# Antibody Fv variants against a barstar domain protein

The target is a barstar (barnase inhibitor) domain-containing protein from Betaproteobacteria: MRTESPMKNAIHSFKTESTLTLDLKGVRSKKALMEALGTSLKLPKHYGQNWDAFADCVMDADWAKAAGYTVLVLDSAAAQKRFGEDWDTLTDILEEACDWWGERDKAFHVVMA

The starting Fv: VH: QVQLQESGPGLVKPSETLSLTCTVSGFSVMIGYWHWVRQAPGKGLEWLGVITVRMPTKYNTPFTSRLTISVDTSKNQFSLKLSSVTAADTAVYYCARFSFENRTHWGQGTLVTVSS VL: EIVLTQSPDFQSVTPKEKVTITCRASQSVGSNLHWYQQKPDQSPKLLIKHASTLESGIPSRFSGSGSGTDFTLTINSLEAEDAATYYCQQYQSYPVTFGQGTKLEIK

Folding the sequences together gives this model.
């Protein structure tokens, strides 16, 4: 269902075949954010670079071919301050993707760093 | 700014259907988790359910047979229907948006009284 | 379903004193526990998210602690405006649940 908050100091293992890194350092505009999402999450060429398109892509079986995913989001605290409402939208979509794939027995984890 | 406003009849007769609508402004209902929560007079908060545009609606267990939550993306609204109401359903009903990383947004609440 | 049990149900408190409210979960919620304040005739207001993170605009006299099943909300120096009912809420699993509430009054 929901992912846990950051854990105590520990080694964590996730059942994933794909690790995707979304590095938001230096990403300063909505246009740049939409481009970074497409590139970093390896979205298909038909990705329309808007929030509805992003949500559709990350909850699409044709995109999610691996047995499981870990999405590492870097520079997340600064990105939260920088993007405001767009950050809220991004994290809502990532949370929905976690729930979506969890109901379909596919591991999908998001790590904020 | 995200704002949520509940609307609907304040008085409903026993055995009828309670129907409420939450109008969302400043943000699209297409993205996010949209909740209904109620509070009977003098009592605590009771979660009723949640909807997103893409996911099946989730309901609190006591309400699974009587409660329908729906979303109307063209009007940027989401709604609640609670059938077969009794006096026990008298409460302030809140619509809310809350998610893991975001600030919460709550409507002002609307009192619905079930009385003959 | 994860049941949240708060203690105490009610407390009458002298201003400037420290207040401690506890929330116990029937099974682990990790850190997915949140604290709300509700004043009469108002919507709930988020104070603490993820057990210990103070929400923007909330006075620093409020703090939260705990993980797993045992959580605490602390008001270090009670102000008159803190008279309200306080609820814990968990997000770990559906159904989303709230504690039964703790009402604080000023002596």
């Amino acid at each position: 269902m929901r992912t846990e908050s950051p854990m105590k100091n520990a080694i964590h293992s996730f059942k994933t075949e794909s690790t995707l890194t979304l590095d938001l350092k230096g990403v300063r505009s909505k246009k740049a954010l939409m481009e970074a999402l497409g590139t970093s999450l390896k979205l298909p060429k038909h990705y329309g670079q808007n929030w509805d398109a992003f949500a559709d892509c990350v909850m699409d079986a044709d995109w999610a071919k691996a047995a499981g995913y870990t999405v590492l989001v870097l520079d997340s605290a600064a990105a939260q301050k920088r993007f405001g409402e767009d950050w809220d939208t991004l994290t809502d979509i990532l949370e929905e993707a976690c729930d979506w794939w969890g109901e379909r027995d596919k591991a999908f984890h998001v790590v904020m760093a | 700014q995200v704002q949520l406003q509940e609307s609907g009849p304040g008085l409903v007769k026993p055995s009828e259907t309670l129907s409420l609508t939450c109008t969302v402004s400043g943000f699209s209902v297409m993205i996010g988790y949209w909740h209904w929560v109620r509070q009977a007079p003098g009592k605590g908060l009771e979660w009723l359910g949640v909807i997103t545009v893409r996911m099946p609606t989730k309901y609190n267990t006591p309400f699974t047979s009587r409660l329908t939550i729906s979303v109307d993306t063209s009007k940027n609204q989401f709604s609640l229907k609670l059938s077969s109401v009794t006096a026990a359903d008298t409460a302030v009903y809140y619509c809310a948006r809350f998610s893991f990383e975001n600030r919460t947004h709550w409507g002002q609440g609307t009192l619905v009284t079930v009385s003959s | 379903e994860i049941v949240l049990t708060q203690s105490p149900d009610f407390q009458s408190v002298t201003p400037k004193e420290k207040v401690t409210i506890t929330c116990r979960a029937s099974q682990s919620v990790g850190s997915n526990l949140h604290w709300y304040q509700q004043k009469p005739d108002q919507s709930p207001k988020l104070l603490i998210k993820h057990a210990s993170t103070l929400e923007s605009g909330i006075p620093s006299r409020f703090s939260g602690s705990g993980s797993g099943t045992d959580f605490t909300l602390t008001i270090n120096s009670l102000e008159a405006e803190d008279a309200a009912t306080y609820y814990c809420q968990q997000y770990q699993s559906y159904p989303v649940t709230f504690g039964q509430g703790t009402k604080l009054e000023i002596k």

The site is a mostly helical face where acidic residues, including Asp92, Glu95, Glu96 and Asp99, lie alongside Trp51, Ile93 and Trp100. Binder residues are marked HC (heavy chain) or LC (light chain), unmarked residues belong to the target, and numbering is sequential along each chain.

Every structure and outcome here is computed, and none is measured in a laboratory. Each candidate is compared with the parent, the best design up to that point.

## CDR-H2 and CDR-H1

What does HC M55R do?

Prediction: Binding is predicted to be much weaker. HC Met55 rests against the target's Glu96, Asp99, Trp100 and Glu103, whereas the arginine candidate has no reliable pose. Despite the surrounding acids, this spot seems to prefer an uncharged, hydrophobic side chain.

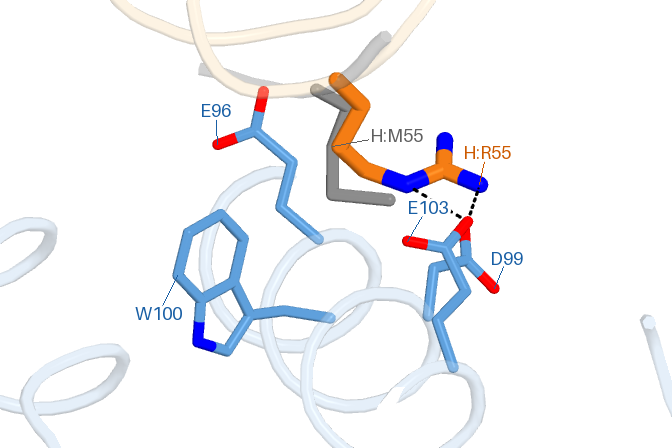
HC M55R, with the old side chain gray, the new one orange, and target residues Glu96, Asp99, Trp100 and Glu103 blue. Dashes in these pictures mark polar contacts in a single prediction; the discussion ignores those that don't recur across predictions.

How does HC I31E fare?

Prediction: It is a far poorer predicted binder. HC Ile31 lies against Thr89 and Ile93, and with glutamate the docking becomes uncertain. The replacement probably trades hydrophobic contact for repulsion from an acidic surface.

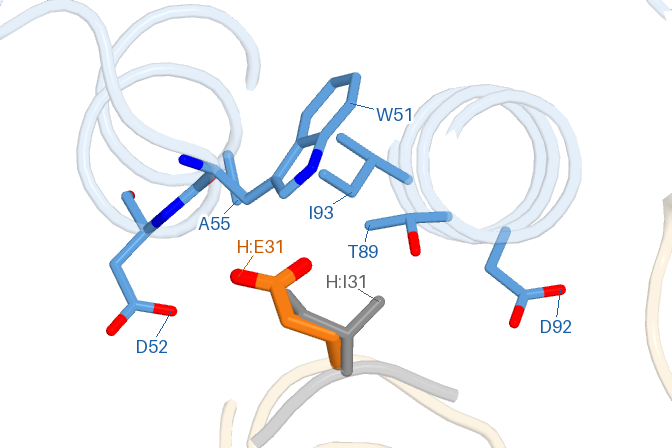
HC I31E overlaid on the parent's pose, near Trp51, Asp52, Thr89 and Ile93.

What follows from HC F27E?

Prediction: Predicted binding is greatly reduced. HC Phe27 only grazes Glu85 and Thr89, and the candidate cannot be placed with confidence. Such light contact does not explain the loss, though the ring may support the loop's shape.

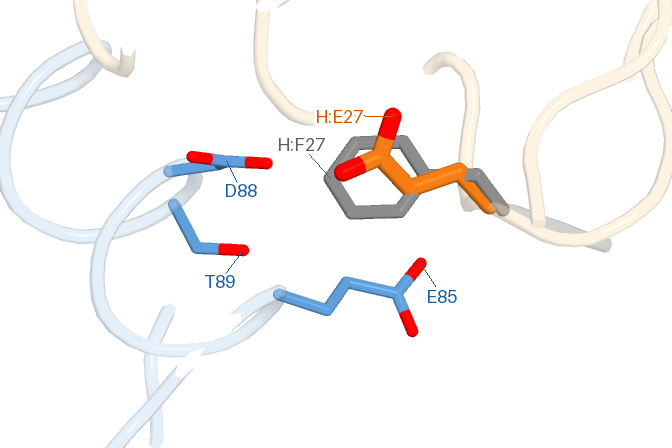
HC F27E superimposed on the parent's pose, beside Glu85, Asp88 and Thr89.

## The tyrosines of CDR-L3 and CDR-H1

What is the effect of LC Y91E?

Prediction: Predicted binding is weaker. LC Tyr91 leans on the target's Arg2 and hydrogen-bonds to it through its own backbone. Glutamate could in principle pair with arginine, but no dependable pose emerges, suggesting that the ring's packing is more useful.

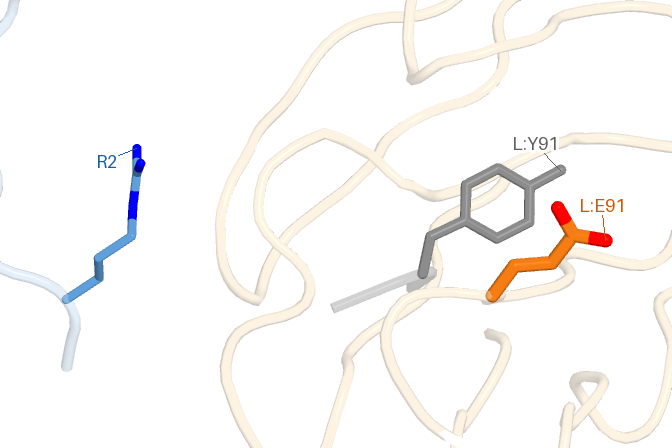
LC Y91E beside the target's Arg2.

How does HC Y33R compare?

Prediction: This candidate is a much poorer predicted binder. HC Tyr33 lies across Glu95 and Glu96, hydrogen-bonding to their backbone and to Asp99. Arginine leaves the complex poorly defined, so complementary charge apparently cannot substitute for the fit of the ring and hydroxyl.

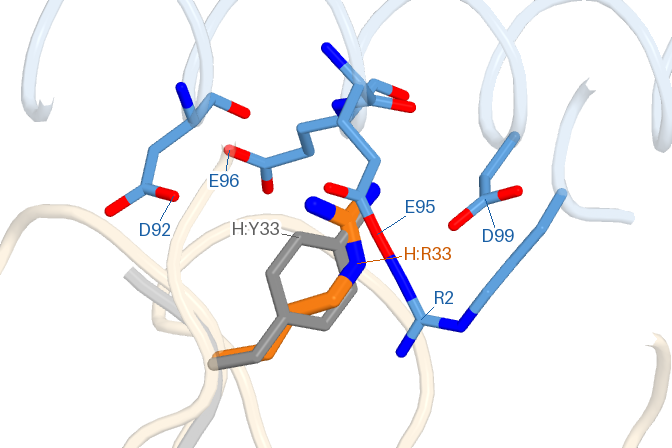
HC Y33R laid onto the parent's pose, with Glu95, Glu96 and Asp99.

## CDR-H3

What happens with HC F100R?

Prediction: Predicted binding is stronger, and this candidate becomes the parent. HC Phe100 offers only a backbone hydrogen bond to Glu95. Arginine keeps it, packs against Glu95 and forms salt bridges with Glu95 and Asp99, the likely source of the gain. HC Ser99 also gains a hydrogen bond to Glu95, while HC Glu101 stops packing against Thr91.

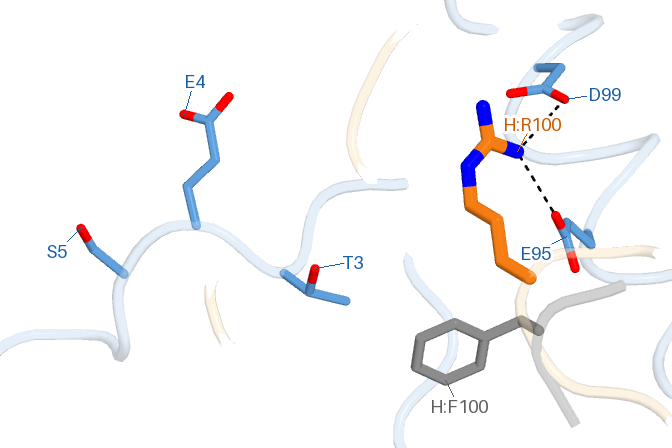
HC F100R with the target's Glu95, Asp99 and Thr3 to Ser5.

What about HC S99R, next door?

Prediction: Predicted binding is reduced. HC Ser99 hydrogen-bonds to Asp92 and Glu95, while arginine leaves Asp92 and pairs with Glu95 and Asp99. Despite some added packing elsewhere, HC Arg100 loses its bridge to Asp99 and HC Asn102 its bond to the Asp88 backbone. The adjacent arginines appear to compete for the same partners.

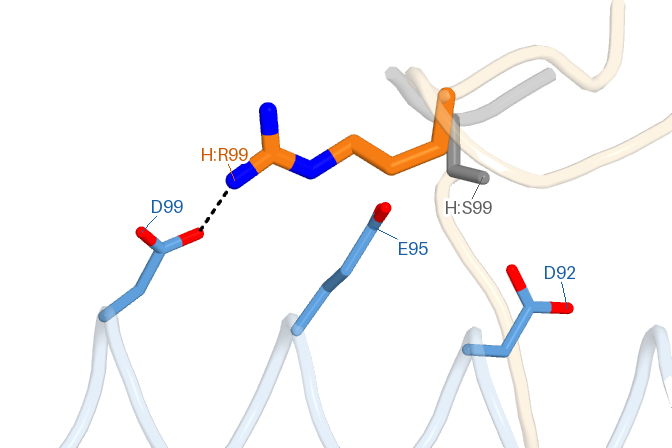
HC S99R among Asp92, Glu95 and Asp99.

Where does HC E101R rank?

Prediction: It is a better predicted binder and is carried forward. Glutamate only brushes Glu95, and arginine only brushes Glu95 and Met112, so direct contacts do not explain the result. Reversing a negative charge near an acidic face may help at longer range.

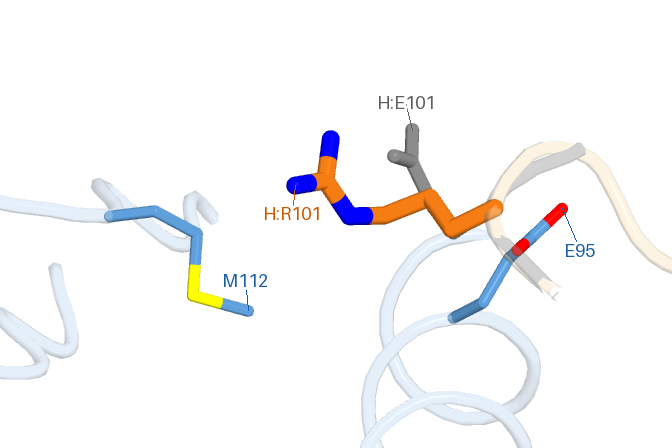
HC E101R near Glu95 and Met112.

## Across the heavy-chain loops

What does the pair HC I31F/N102R do?

Prediction: Predicted binding is far weaker. HC Phe31 extends the isoleucine's contact with Ile93 to Trp51, Asp52 and Thr89. HC Asn102 hydrogen-bonds to Thr91, Asp92 and the Asp88 backbone, but arginine finds no lasting partner, and HC Ser99 also loses Asp92. The broken network is a plausible cause, although neither replacement is tested alone.

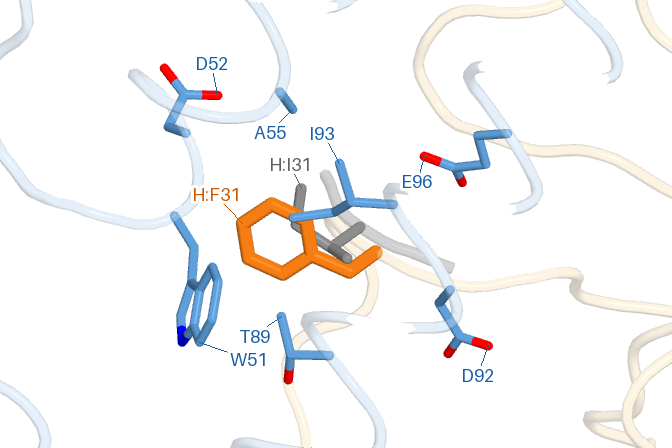
HC I31F with Trp51, Asp52, Thr89 and Ile93.

How does HC V29I/T52N fare?

Prediction: Predicted binding is improved, and both replacements join the parent. HC position 29 has no consistent target contact with either side chain, and HC Asn52 keeps the threonine's hydrogen bond to Glu96 without its packing.

Nearby, HC Ser28 gains a hydrogen bond to Asp52, the HC Gly32 backbone bonds to Glu96, and HC Ile31 reaches Trp51. HC Tyr33 gives up its bonds to the target backbone and its packing against Glu95. CDR-H1 seems to resettle, but neither replacement can take sole credit.

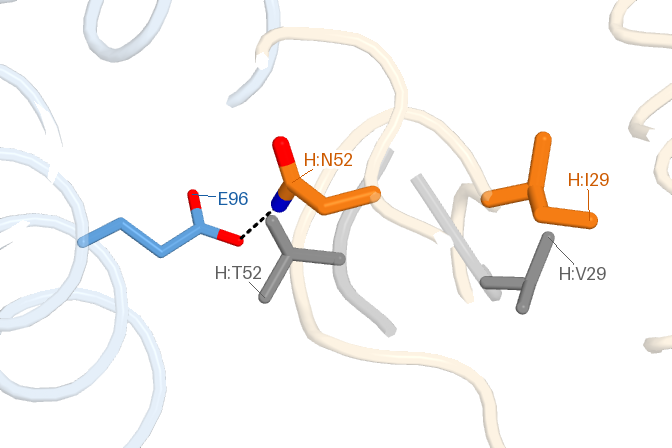
HC V29I/T52N with the target's Glu96.

## Around Trp51, Glu96 and Trp100

What comes of HC I31D?

Prediction: Predicted binding is sharply reduced. HC Ile31 now sits against Trp51 and Ile93, and aspartate yields no trustworthy pose. As with glutamate, a carboxylate seems ill suited to a hydrophobic patch bordered by acids.

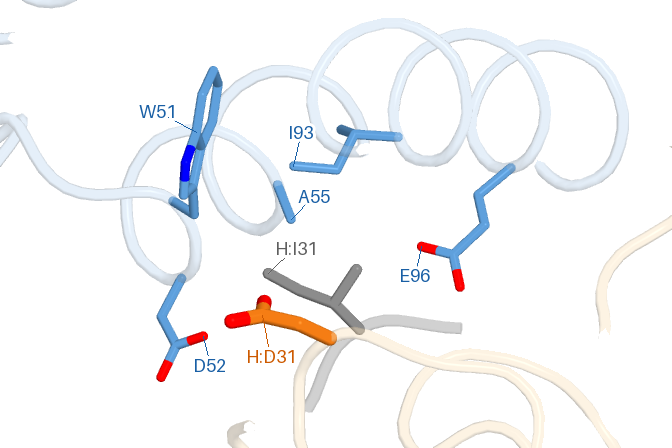
HC I31D overlaid on the parent's pose, near Trp51, Asp52, Ile93 and Glu96.

How does HC M55K compare?

Prediction: It is a poorer predicted binder. HC Met55 covers Asp99 and Trp100, whereas lysine turns to Glu103 and forms a salt bridge. The HC Arg54 backbone loses its hydrogen bond to Trp100, and HC Arg101 no longer packs against Glu95. The new charge pair apparently fails to repay these losses.

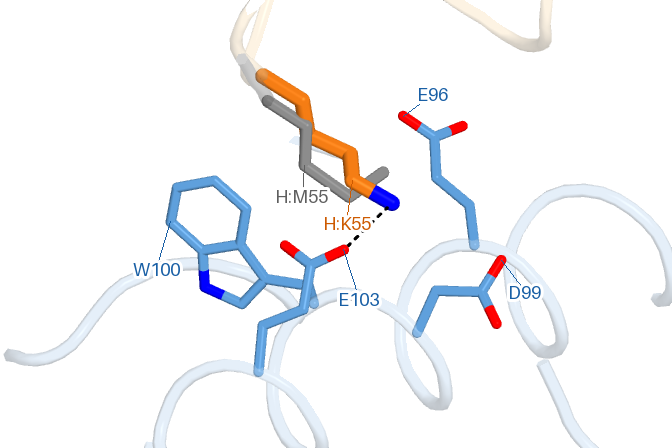
HC M55K beside Asp99, Trp100 and Glu103.

What is the effect of HC G32Y?

Prediction: Predicted binding is essentially unchanged, so the parent keeps glycine. Tyrosine preserves the backbone bond to Glu96, adding contact with Asp92 and a hydrogen bond to Glu95. HC Arg100 regains a bridge to Glu95 that the current parent lacks, but HC Met30, HC Arg54 and HC Arg101 lose contacts. Gains and losses may cancel.

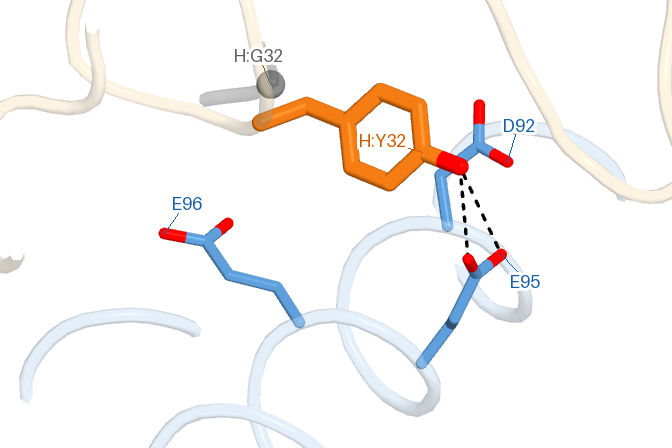
HC G32Y with Asp92, Glu95 and Glu96.

What happens with HC Y33H?

Prediction: The result is a far poorer predicted binder. HC Tyr33 presses against Glu96 and hydrogen-bonds to Asp99, while histidine scarcely reaches either. Although aromatic and polar, it is probably too short to do the tyrosine's job.

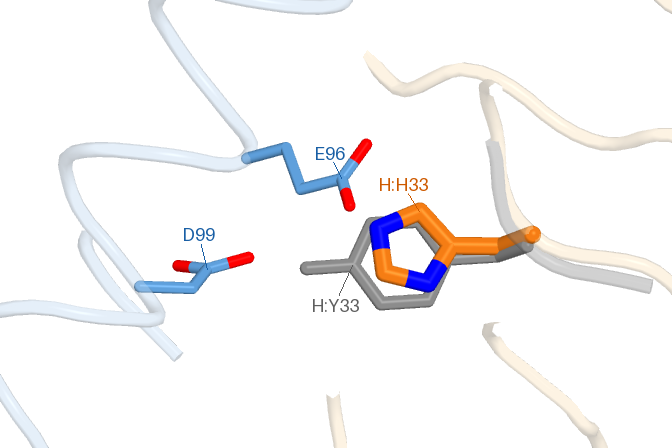
HC Y33H facing Glu96 and Asp99.

Where does HC I31S rank?

Prediction: Its predicted binding is weaker. Serine exchanges the packing against Trp51 and Ile93 for glancing contact with Ala55, Ile93 and Glu96, and HC Arg54 loses its backbone bond to Trp100. Since serine is neutral, this suggests that hydrophobic bulk matters in itself, with negative charge an added penalty.

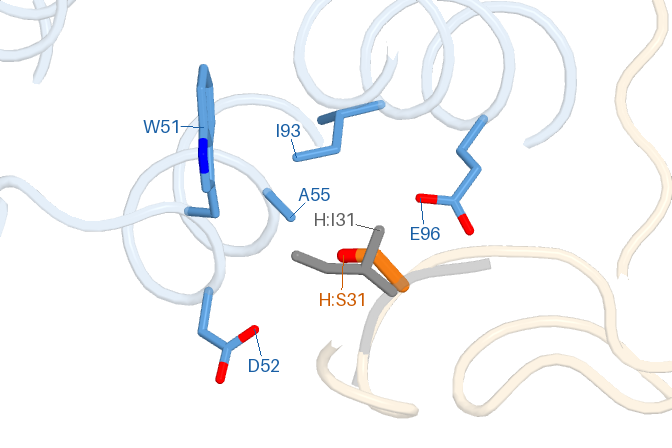
HC I31S near Trp51, Ala55, Ile93 and Glu96.

What does HC M55R do in the current parent?

Prediction: Predicted binding is reduced. Arginine forms salt bridges with Asp99 and Glu103 but lacks the methionine's packing against Trp100, and the HC Arg54 backbone bond to Trp100 disappears too. As with lysine, contact with the tryptophan seems worth more than added charge pairs.

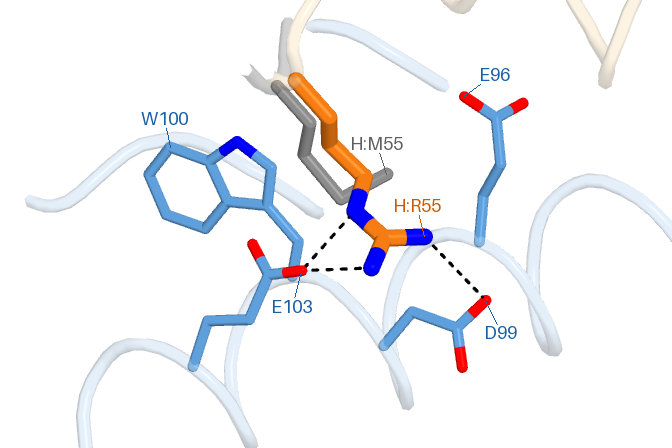
HC M55R among Glu96, Asp99, Trp100 and Glu103.

## The whole interface

The best design in the series carries HC V29I/T52N/F100R/E101R. It is a far better predicted binder than the start, with a confidently modelled interface.

Its sequence: VH: QVQLQESGPGLVKPSETLSLTCTVSGFSIMIGYWHWVRQAPGKGLEWLGVINVRMPTKYNTPFTSRLTISVDTSKNQFSLKLSSVTAADTAVYYCARFSRRNRTHWGQGTLVTVSS VL: EIVLTQSPDFQSVTPKEKVTITCRASQSVGSNLHWYQQKPDQSPKLLIKHASTLESGIPSRFSGSGSGTDFTLTINSLEAEDAATYYCQQYQSYPVTFGQGTKLEIK

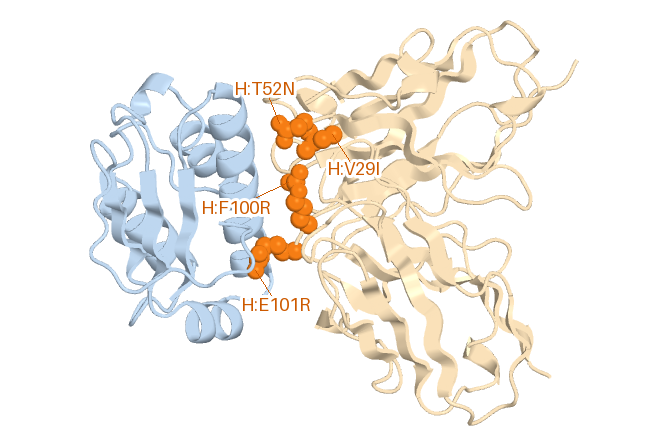
The final complex, with the target pale blue, the binder pale orange, and side chains that differ from the start as orange spheres.

What does this target want from a binder?

The predictions favor a heavy-chain interface that combines positive charge with hydrophobic packing. Arginine suits HC positions 100 and 101, near Glu95 and Asp99. HC Arg54 and HC Arg97 pair with Asp56 and Asp92, respectively, though neither is varied here. Hydrophobic side chains are preferred beside the tryptophans: HC Ile31 against Trp51 and Ile93, and HC Met55 against Trp100.

They also favor polar side chains of suitable length: HC Tyr33 reaching Asp99, the small HC Ser99 bonding to Asp92, and probably HC Asn102 linking Asp88, Thr91 and Asp92. HC Ile29 and HC Asn52 are supported only as a pair.

The predictions argue against acids at HC 27, HC 31 and LC 91, serine at HC 31, histidine or arginine at HC 33, lysine or arginine at HC 55, and arginine at HC 99. On this acidic face, added positive charge appears to help only where it leaves the important packing and hydrogen bonds intact.